The target is the galactitol-specific EIIA component of a bacterial phosphoenolpyruvate-dependent sugar phosphotransferase system.

Target sequence: MQAEKEEPLFVEDTVYISSKTTAEEVIKEISDKLLEKGLVKPEFYENVIGREKDYPTGIDLGVVNKDLPNIAIPHTEGEFVNVRRVIPVHLENPVTFKNMIDPSSSMEVRFLFIILNNDPEGQSNILAQIMNFCTTISANDLGTFFKSTDTKAIYQFLNRSFADQDM

Starting minibinder sequence: SRLIREVKALVPKLQLTLKKVIDLGYVDIDKASKYADKAWKYVEQIEAKLAKLPIKVYDDYEALLWFAEVRYKVAKKKYRASQ

A model of the two together, with the target as the first chain:
Amino acid sequence: MQAEKEEPLFVEDTVYISSKTTAEEVIKEISDKLLEKGLVKPEFYENVIGREKDYPTGIDLGVVNKDLPNIAIPHTEGEFVNVRRVIPVHLENPVTFKNMIDPSSSMEVRFLFIILNNDPEGQSNILAQIMNFCTTISANDLGTFFKSTDTKAIYQFLNRSFADQDM
Amino acid sequence: SRLIREVKALVPKLQLTLKKVIDLGYVDIDKASKYADKAWKYVEQIEAKLAKLPIKVYDDYEALLWFAEVRYKVAKKKYRASQ
């Protein structure tokens, strides 16, 4: 079946929970799982980590609401990925990422949106959708969402919330 | 190259301005809106220069520029709601 409708941005089978405590360990763990599924190329991990070092993706959600945890959006060039998908990762432990708007400082992150985008014109749209989700969903609902360790619940909430976004 | 150096010089200015938008967002909505306008001007300058460079260079700044756009929209939305 070649001519399917637009691929879903989230897939339940690629929603993860990680107990690792460093960015390198979390991203390696998830990269290995994605590689096993054929979703990324062998060079993905090294390129994501290298890009994160040079262009940090830590985002302080406290500006939306002081009670929200921080997130990061690790990603790399489309040549290293095979699909268009966002990989949600709940972090059971705080993981340090550098601040996108102040790379000399760091923050504790509790959730990742790892972005896979093999569409050369689509990546800014995915980033826009992620931030729109973070800024339009009520702080109470977002707080509850970020605490969840139920991958099915995480998938269902994201899938519904992104489908409801204005264009 | 000169365009890349110009972009790199503008990035810290955008980053500092975004920090002010964020810090003031809970304290002074009017000032946050003004700094958001300033941040947006830096975004426009950076994007104009990146448009003259290979797309691979744009990729290095895409997340920051996109974050800036979202913060601008949030600050302006709060400001309009407060009038």
């Amino acid at each position: 079946m070649q001519a399917e409708k637009e691929e879903p941005l989230f897939v339940e089978d690629t929603v993860y929970i990680s107990s690792k405590t460093t960015a390198e360990e979390v991203i390696k763990e998830i990269s290995d799982k994605l590689l096993e599924k054929g979703l990324v190329k062998p060079e993905f991990y090294e390129n994501v980590i290298g890009r994160e070092k040079d262009y940090p993706t830590g985002i302080d959600l406290g500006v939306v609401n002081k009670d929200l945890p921080n997130i990061a959006i690790p990603h790399t060039e489309g040549e290293f990925v095979n699909v268009r998908r966002v990989i949600p990762v709940h972090l059971e432990n705080p993981v340090t990422f550098k601040n996108m708007i102040d790379p000399s400082s760091s923050m504790e992150v509790r959730f990742l949106f790892i972005i896979l985008n093999n569409d050369p014109e689509g990546q800014s749209n995915i980033l826009a959708q992620i931030m729109n989700f973070c800024t339009t969903i009520s702080a109470n609902d977002l707080g509850t969402f970020f605490k969840s360790t139920d991958t099915k619940a995480i998938y269902q909430f994201l899938n519904r919330s992104f489908a409801d976004q204005d264009m | 190259s000169r365009l890349i150096r110009e972009v790199k010089a503008l990035v810290p200015k955008l980053q500092l301005t975004l920090k002010k938008v964020i810090d003031l967002g809970y304290v002074d909505i009017d000032k946050a809106s003004k700094y958001a306008d300033k941040a947006w001007k830096y975004v426009e300058q950076i994007e104009a220069k990146l448009a003259k460079l290979p797309i691979k260079v744009y990729d290095d700044y895409e997340a920051l520029l996109w974050f800036a756009e979202v913060r601008y929209k949030v600050a302006k939305k709060k400001y309009r709601a407060s009038q």

Every structure and every effect on binding described here is computed rather than measured.

The first variant carries D60F, in helix 3 of the binder. The original aspartate forms a salt bridge with target R51 and both hydrogen-bonds to and rests against target Y55, although it lies near the like-charged target E77. The prediction places D60F below the starting design, with no reliable bound position. Phenylalanine can supply neither polar bond, which probably outweighs any relief of charge repulsion.

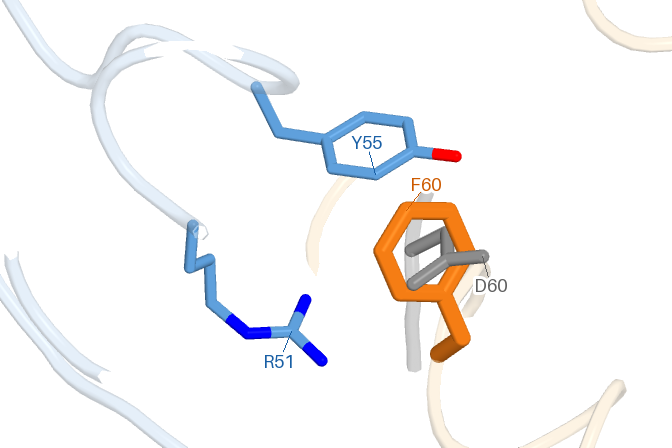
D60F is laid onto the earlier design's pose, with the old side chain gray, the new one orange, and target R51 and Y55 blue. Dashes in these pictures mark polar contacts in a single prediction; the text counts only contacts that most of the models share.

The starting design remains the template, meaning the best design so far, on which each mutation is made. V74Y replaces a helix 3 valine that touches target T135, and is predicted to yield an equivalent binder. The tyrosine finds no lasting partner, and binder Y26 loses a hydrogen bond to the backbone of target V64. Neither lost contact seems essential, and the template keeps its valine.

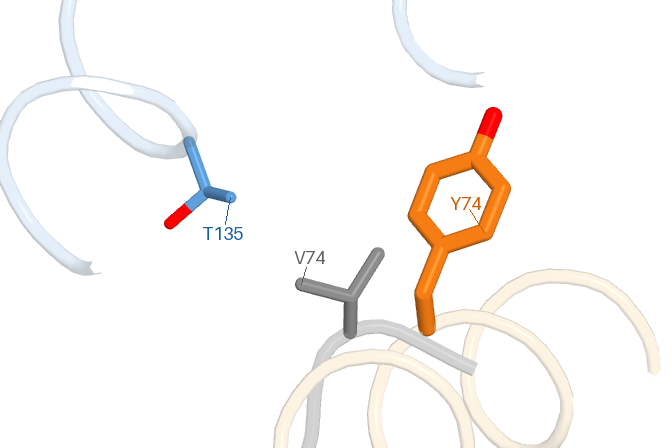
V74Y is shown with target T135.

W66L exchanges a helix 3 tryptophan that lies against target L127 and A128. After this mutation the binder is expected to bind tighter, and the variant becomes the template. Leucine touches the same residues, while binder E62 gains a hydrogen bond to target N125. The smaller hydrophobic side chain may fit against this target helix more easily than the bulky ring does.

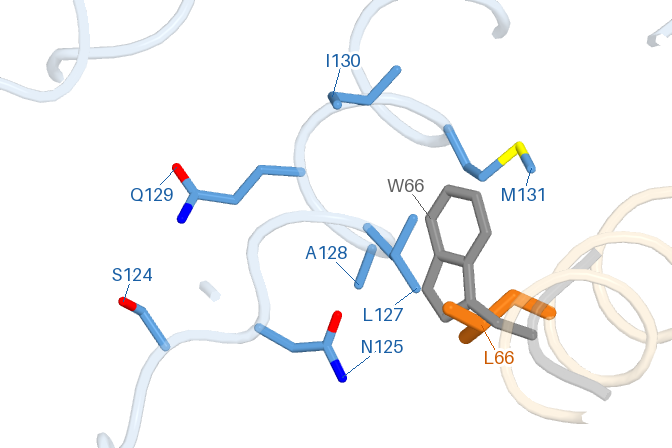
W66L is shown with target S124, N125 and L127 through M131.

In helix 1, Q15M changes a glutamine that hydrogen-bonds to the backbone of target M100 and leans on target I101. Modelling puts the variant far below the template and cannot place it on the target with confidence. Methionine is similar in length but has no amide to donate a hydrogen bond, so that bond probably helps anchor helix 1.

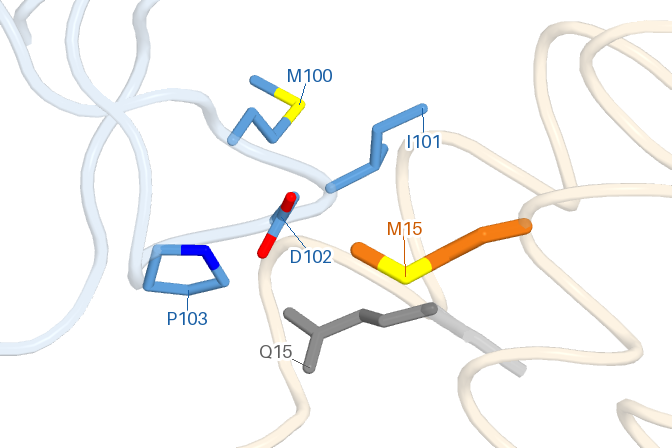
Q15M is shown with target M100, I101, D102 and P103.

E62S shortens the helix 3 glutamate that now hydrogen-bonds to target N125 and touches target L127. The resulting binder is predicted to match the template, which stays unchanged. Serine only grazes L127, and binder F67 loses contact with target I59. The bond to N125 therefore looks dispensable, which makes it a doubtful explanation for the gain from W66L.

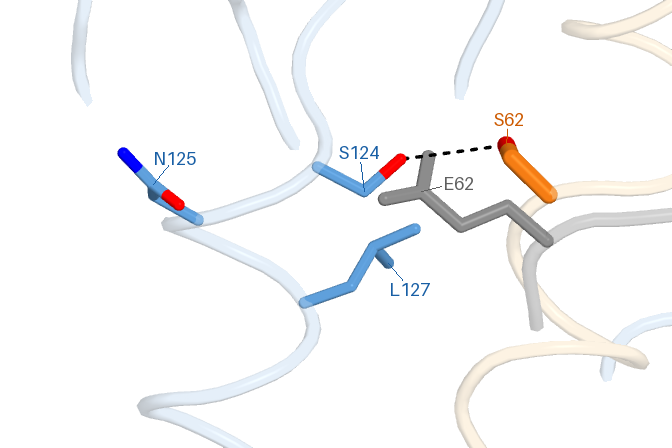
E62S is shown with target S124, N125 and L127.

G25I gives a side chain to a helix 1 position where glycine has no consistent contact with the target. Afterwards the binder is predicted to hold tighter, and the mutation is carried forward alongside W66L. The isoleucine reaches target V63, plausibly extending the interface by burying one nonpolar side chain against another. Replacing a flexible glycine may also steady the helix.

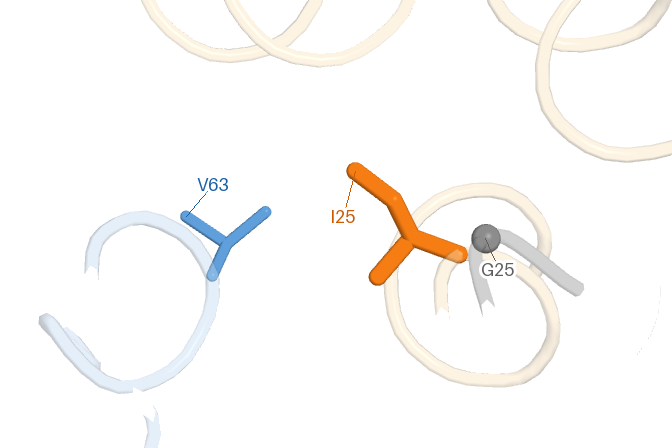
G25I is shown with target V63.

L64E swaps a helix 3 leucine, which in the template rests on target M100, for glutamate. The calculation ranks this variant far below the template and gives no dependable bound arrangement. A likely reason is that a charge beside methionine must shed water without gaining a partner, while the hydrophobic contact is lost as well.

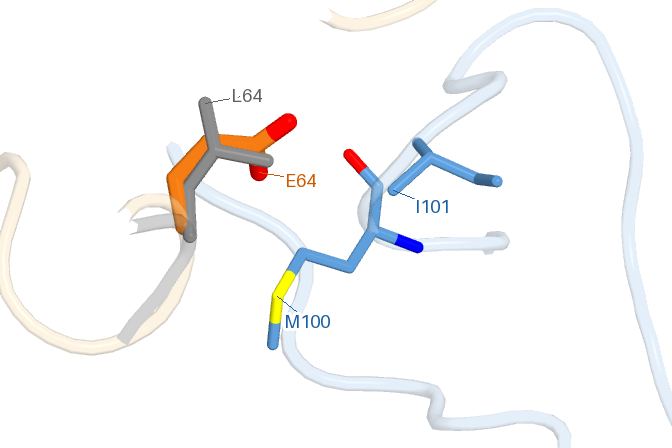
L64E is laid onto the earlier design's pose beside target M100 and I101.

Back at binder position 62, E62V replaces a glutamate whose only contact at this stage is target L127. It yields a binder computed to be on a par with the template and is not kept. Valine touches target S124 instead. Binder Y26 gains contact with target K66, and binder D59 meets target G122 and hydrogen-bonds to the backbone of target Q123. Added contacts alone evidently do not guarantee a better prediction.

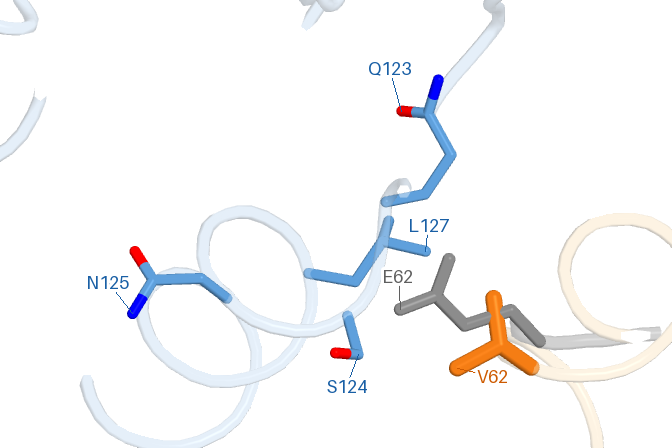
E62V is shown with target Q123, S124, N125 and L127.

D60L puts leucine in place of the binder aspartate that pairs with target R51 and hydrogen-bonds to target Y55. After this change the binder is expected to bind far more loosely, and its placement becomes uncertain. An aromatic and an aliphatic replacement have now both fallen short, suggesting that this site needs the aspartate's polar bonds more than extra hydrophobic surface.

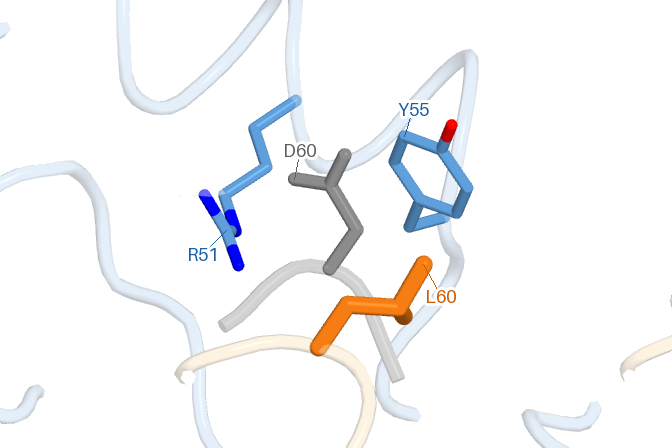
D60L is shown with target R51 and Y55.

L66M alters the leucine introduced earlier in helix 3, which currently touches target L127. The prediction places it level with the template, so leucine stays. Methionine reaches both L127 and A128 of the target, and binder Y26 picks up target K66. Either medium-sized hydrophobic side chain appears to suit this patch.

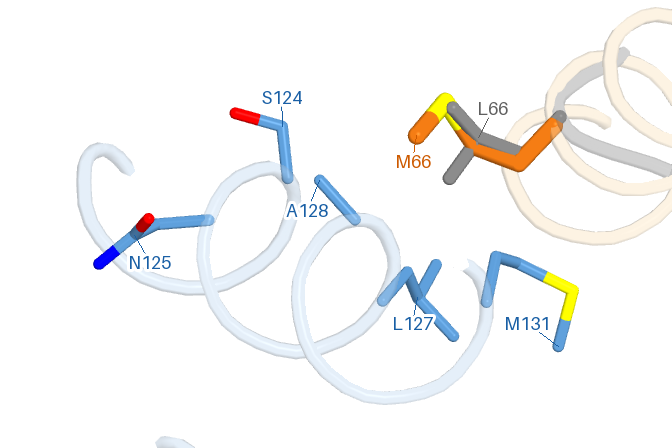
L66M is shown with target S124, N125, L127, A128 and M131.

L18M makes the same exchange in helix 1, where the leucine sits against target I101. The result is modelled as equivalent to the template and is set aside. Methionine preserves the contact, and binder Y26 again gains target K66. Covering I101 with nonpolar atoms may matter more here than the exact shape of the side chain.

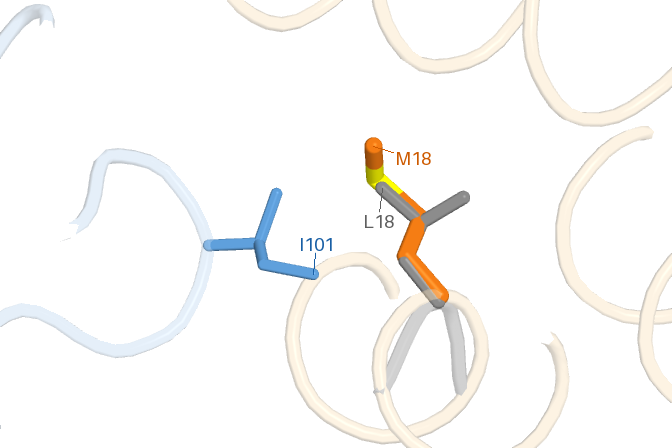
L18M is shown with target I101.

Y26L removes a binder loop tyrosine that hydrogen-bonds to the backbone of target G62 and V63. With leucine there, the binder is expected to bind as before, and the template retains tyrosine. The leucine only brushes V63, while binder V70 gains contact with target T135. Either that contact compensates or these hydrogen bonds contribute little, in apparent contrast to the one made by binder Q15.

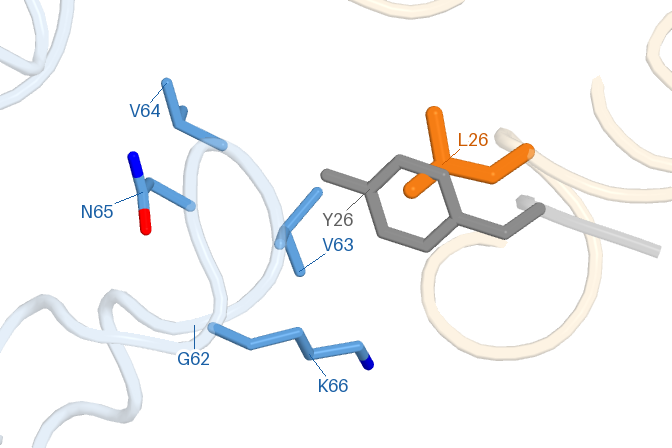
Y26L is shown with target G62 through K66.

I22A trims a helix 1 isoleucine that by now makes only glancing contact with target I101. Modelling places the variant above the template, so it becomes the new one. Alanine itself just skims target V63, but binder Y26 gains target K66 and binder V74 gains target V64. Removing bulk may let neighbouring residues settle against this stretch of the target, an indirect benefit.

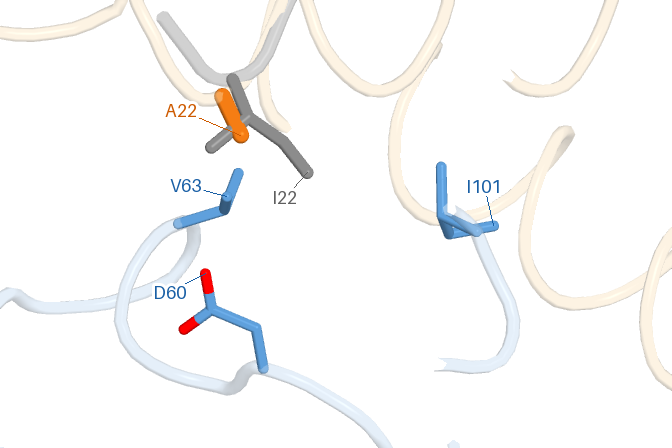
I22A is shown with target D60, V63 and I101.

K19H changes a helix 1 lysine that lightly touches target I101 and D102. It gives a binder of about the same predicted strength and is not adopted. Histidine makes the same faint contacts, and binder R71 gains a hydrogen bond to the backbone of target D60. Position 19 seems peripheral enough to accept either residue.

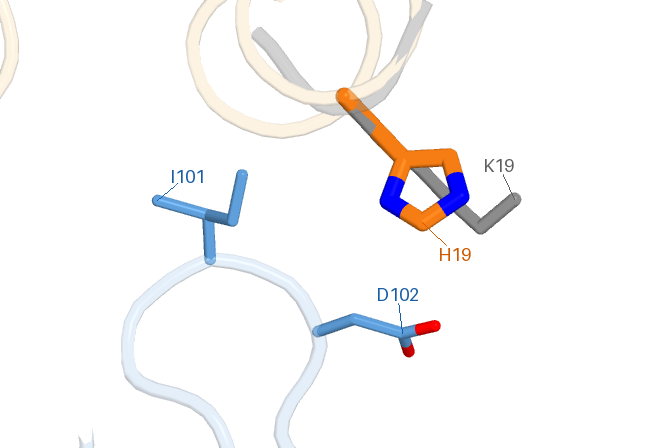
K19H is shown with target I101 and D102.

E62H substitutes histidine for the binder glutamate lying against target L127. The calculation ranks it level with the template, and glutamate remains. Histidine spreads across target Q123, S124 and L127 to no evident advantage. With serine, valine and histidine all comparable to glutamate, this side chain probably contributes little.

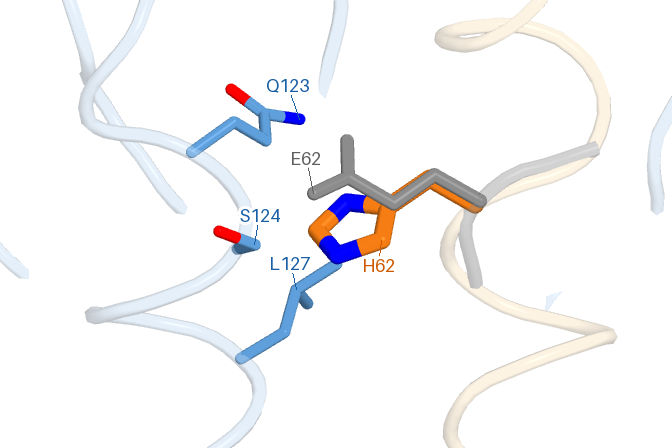
E62H is shown with target Q123, S124 and L127.

R71I replaces a helix 3 arginine that rests against target V63. It yields a binder predicted to be far tighter, and the mutation is kept. Isoleucine touches both V63 and I101 of the target, while binder V70 gains target T135 and binder V74 loses target V63. A branched nonpolar side chain probably bridges these two hydrophobic residues without the cost of holding a charge near them.

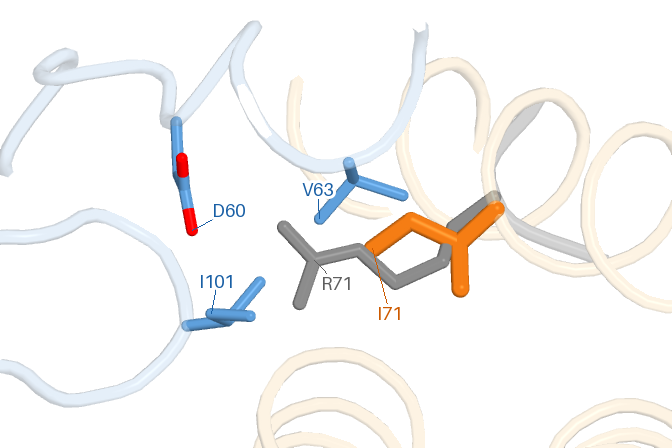
R71I is shown with target D60, V63 and I101.

The best design overall combines W66L, G25I, I22A and R71I. It is predicted to bind far better than the starting design, and its interface is modelled with confidence.

Final sequence: SRLIREVKALVPKLQLTLKKVADLIYVDIDKASKYADKAWKYVEQIEAKLAKLPIKVYDDYEALLLFAEVIYKVAKKKYRASQ

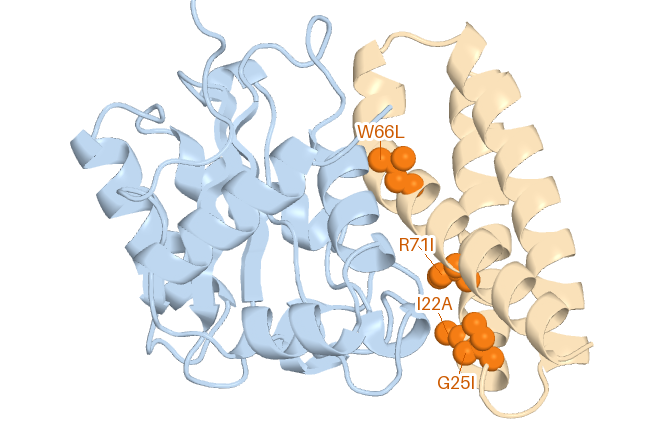
The final complex is shown with the target pale blue, the binder pale orange, and side chains that differ from the start as orange spheres.

Against this target, the predictions favor a hydrophobic face held by two polar anchors. Binder D60 pairs with target R51 and Y55, and binder Q15 hydrogen-bonds to the backbone of target M100. The nonpolar face covers target M100 and I101 with binder L18, A63, L64 and F67, and target L127, A128, M131 and T135 with binder L66, F67 and V70. Leucine or methionine suits binder position 66. Around target V63, the favored binder residues are isoleucine at 71, a small alanine at 22, and isoleucine at 25, although the last keeps no clear target contact in the final model.

The predictions argue against hydrophobic replacements for either anchor, glutamate at binder position 64, arginine at 71, and tryptophan at 66. Binder positions 18, 19, 26, 62 and 74 tolerate the substitutions tried but gain nothing from them. The favored course is to keep the anchors intact and fit nonpolar side chains of suitable size against target V63, I101 and L127.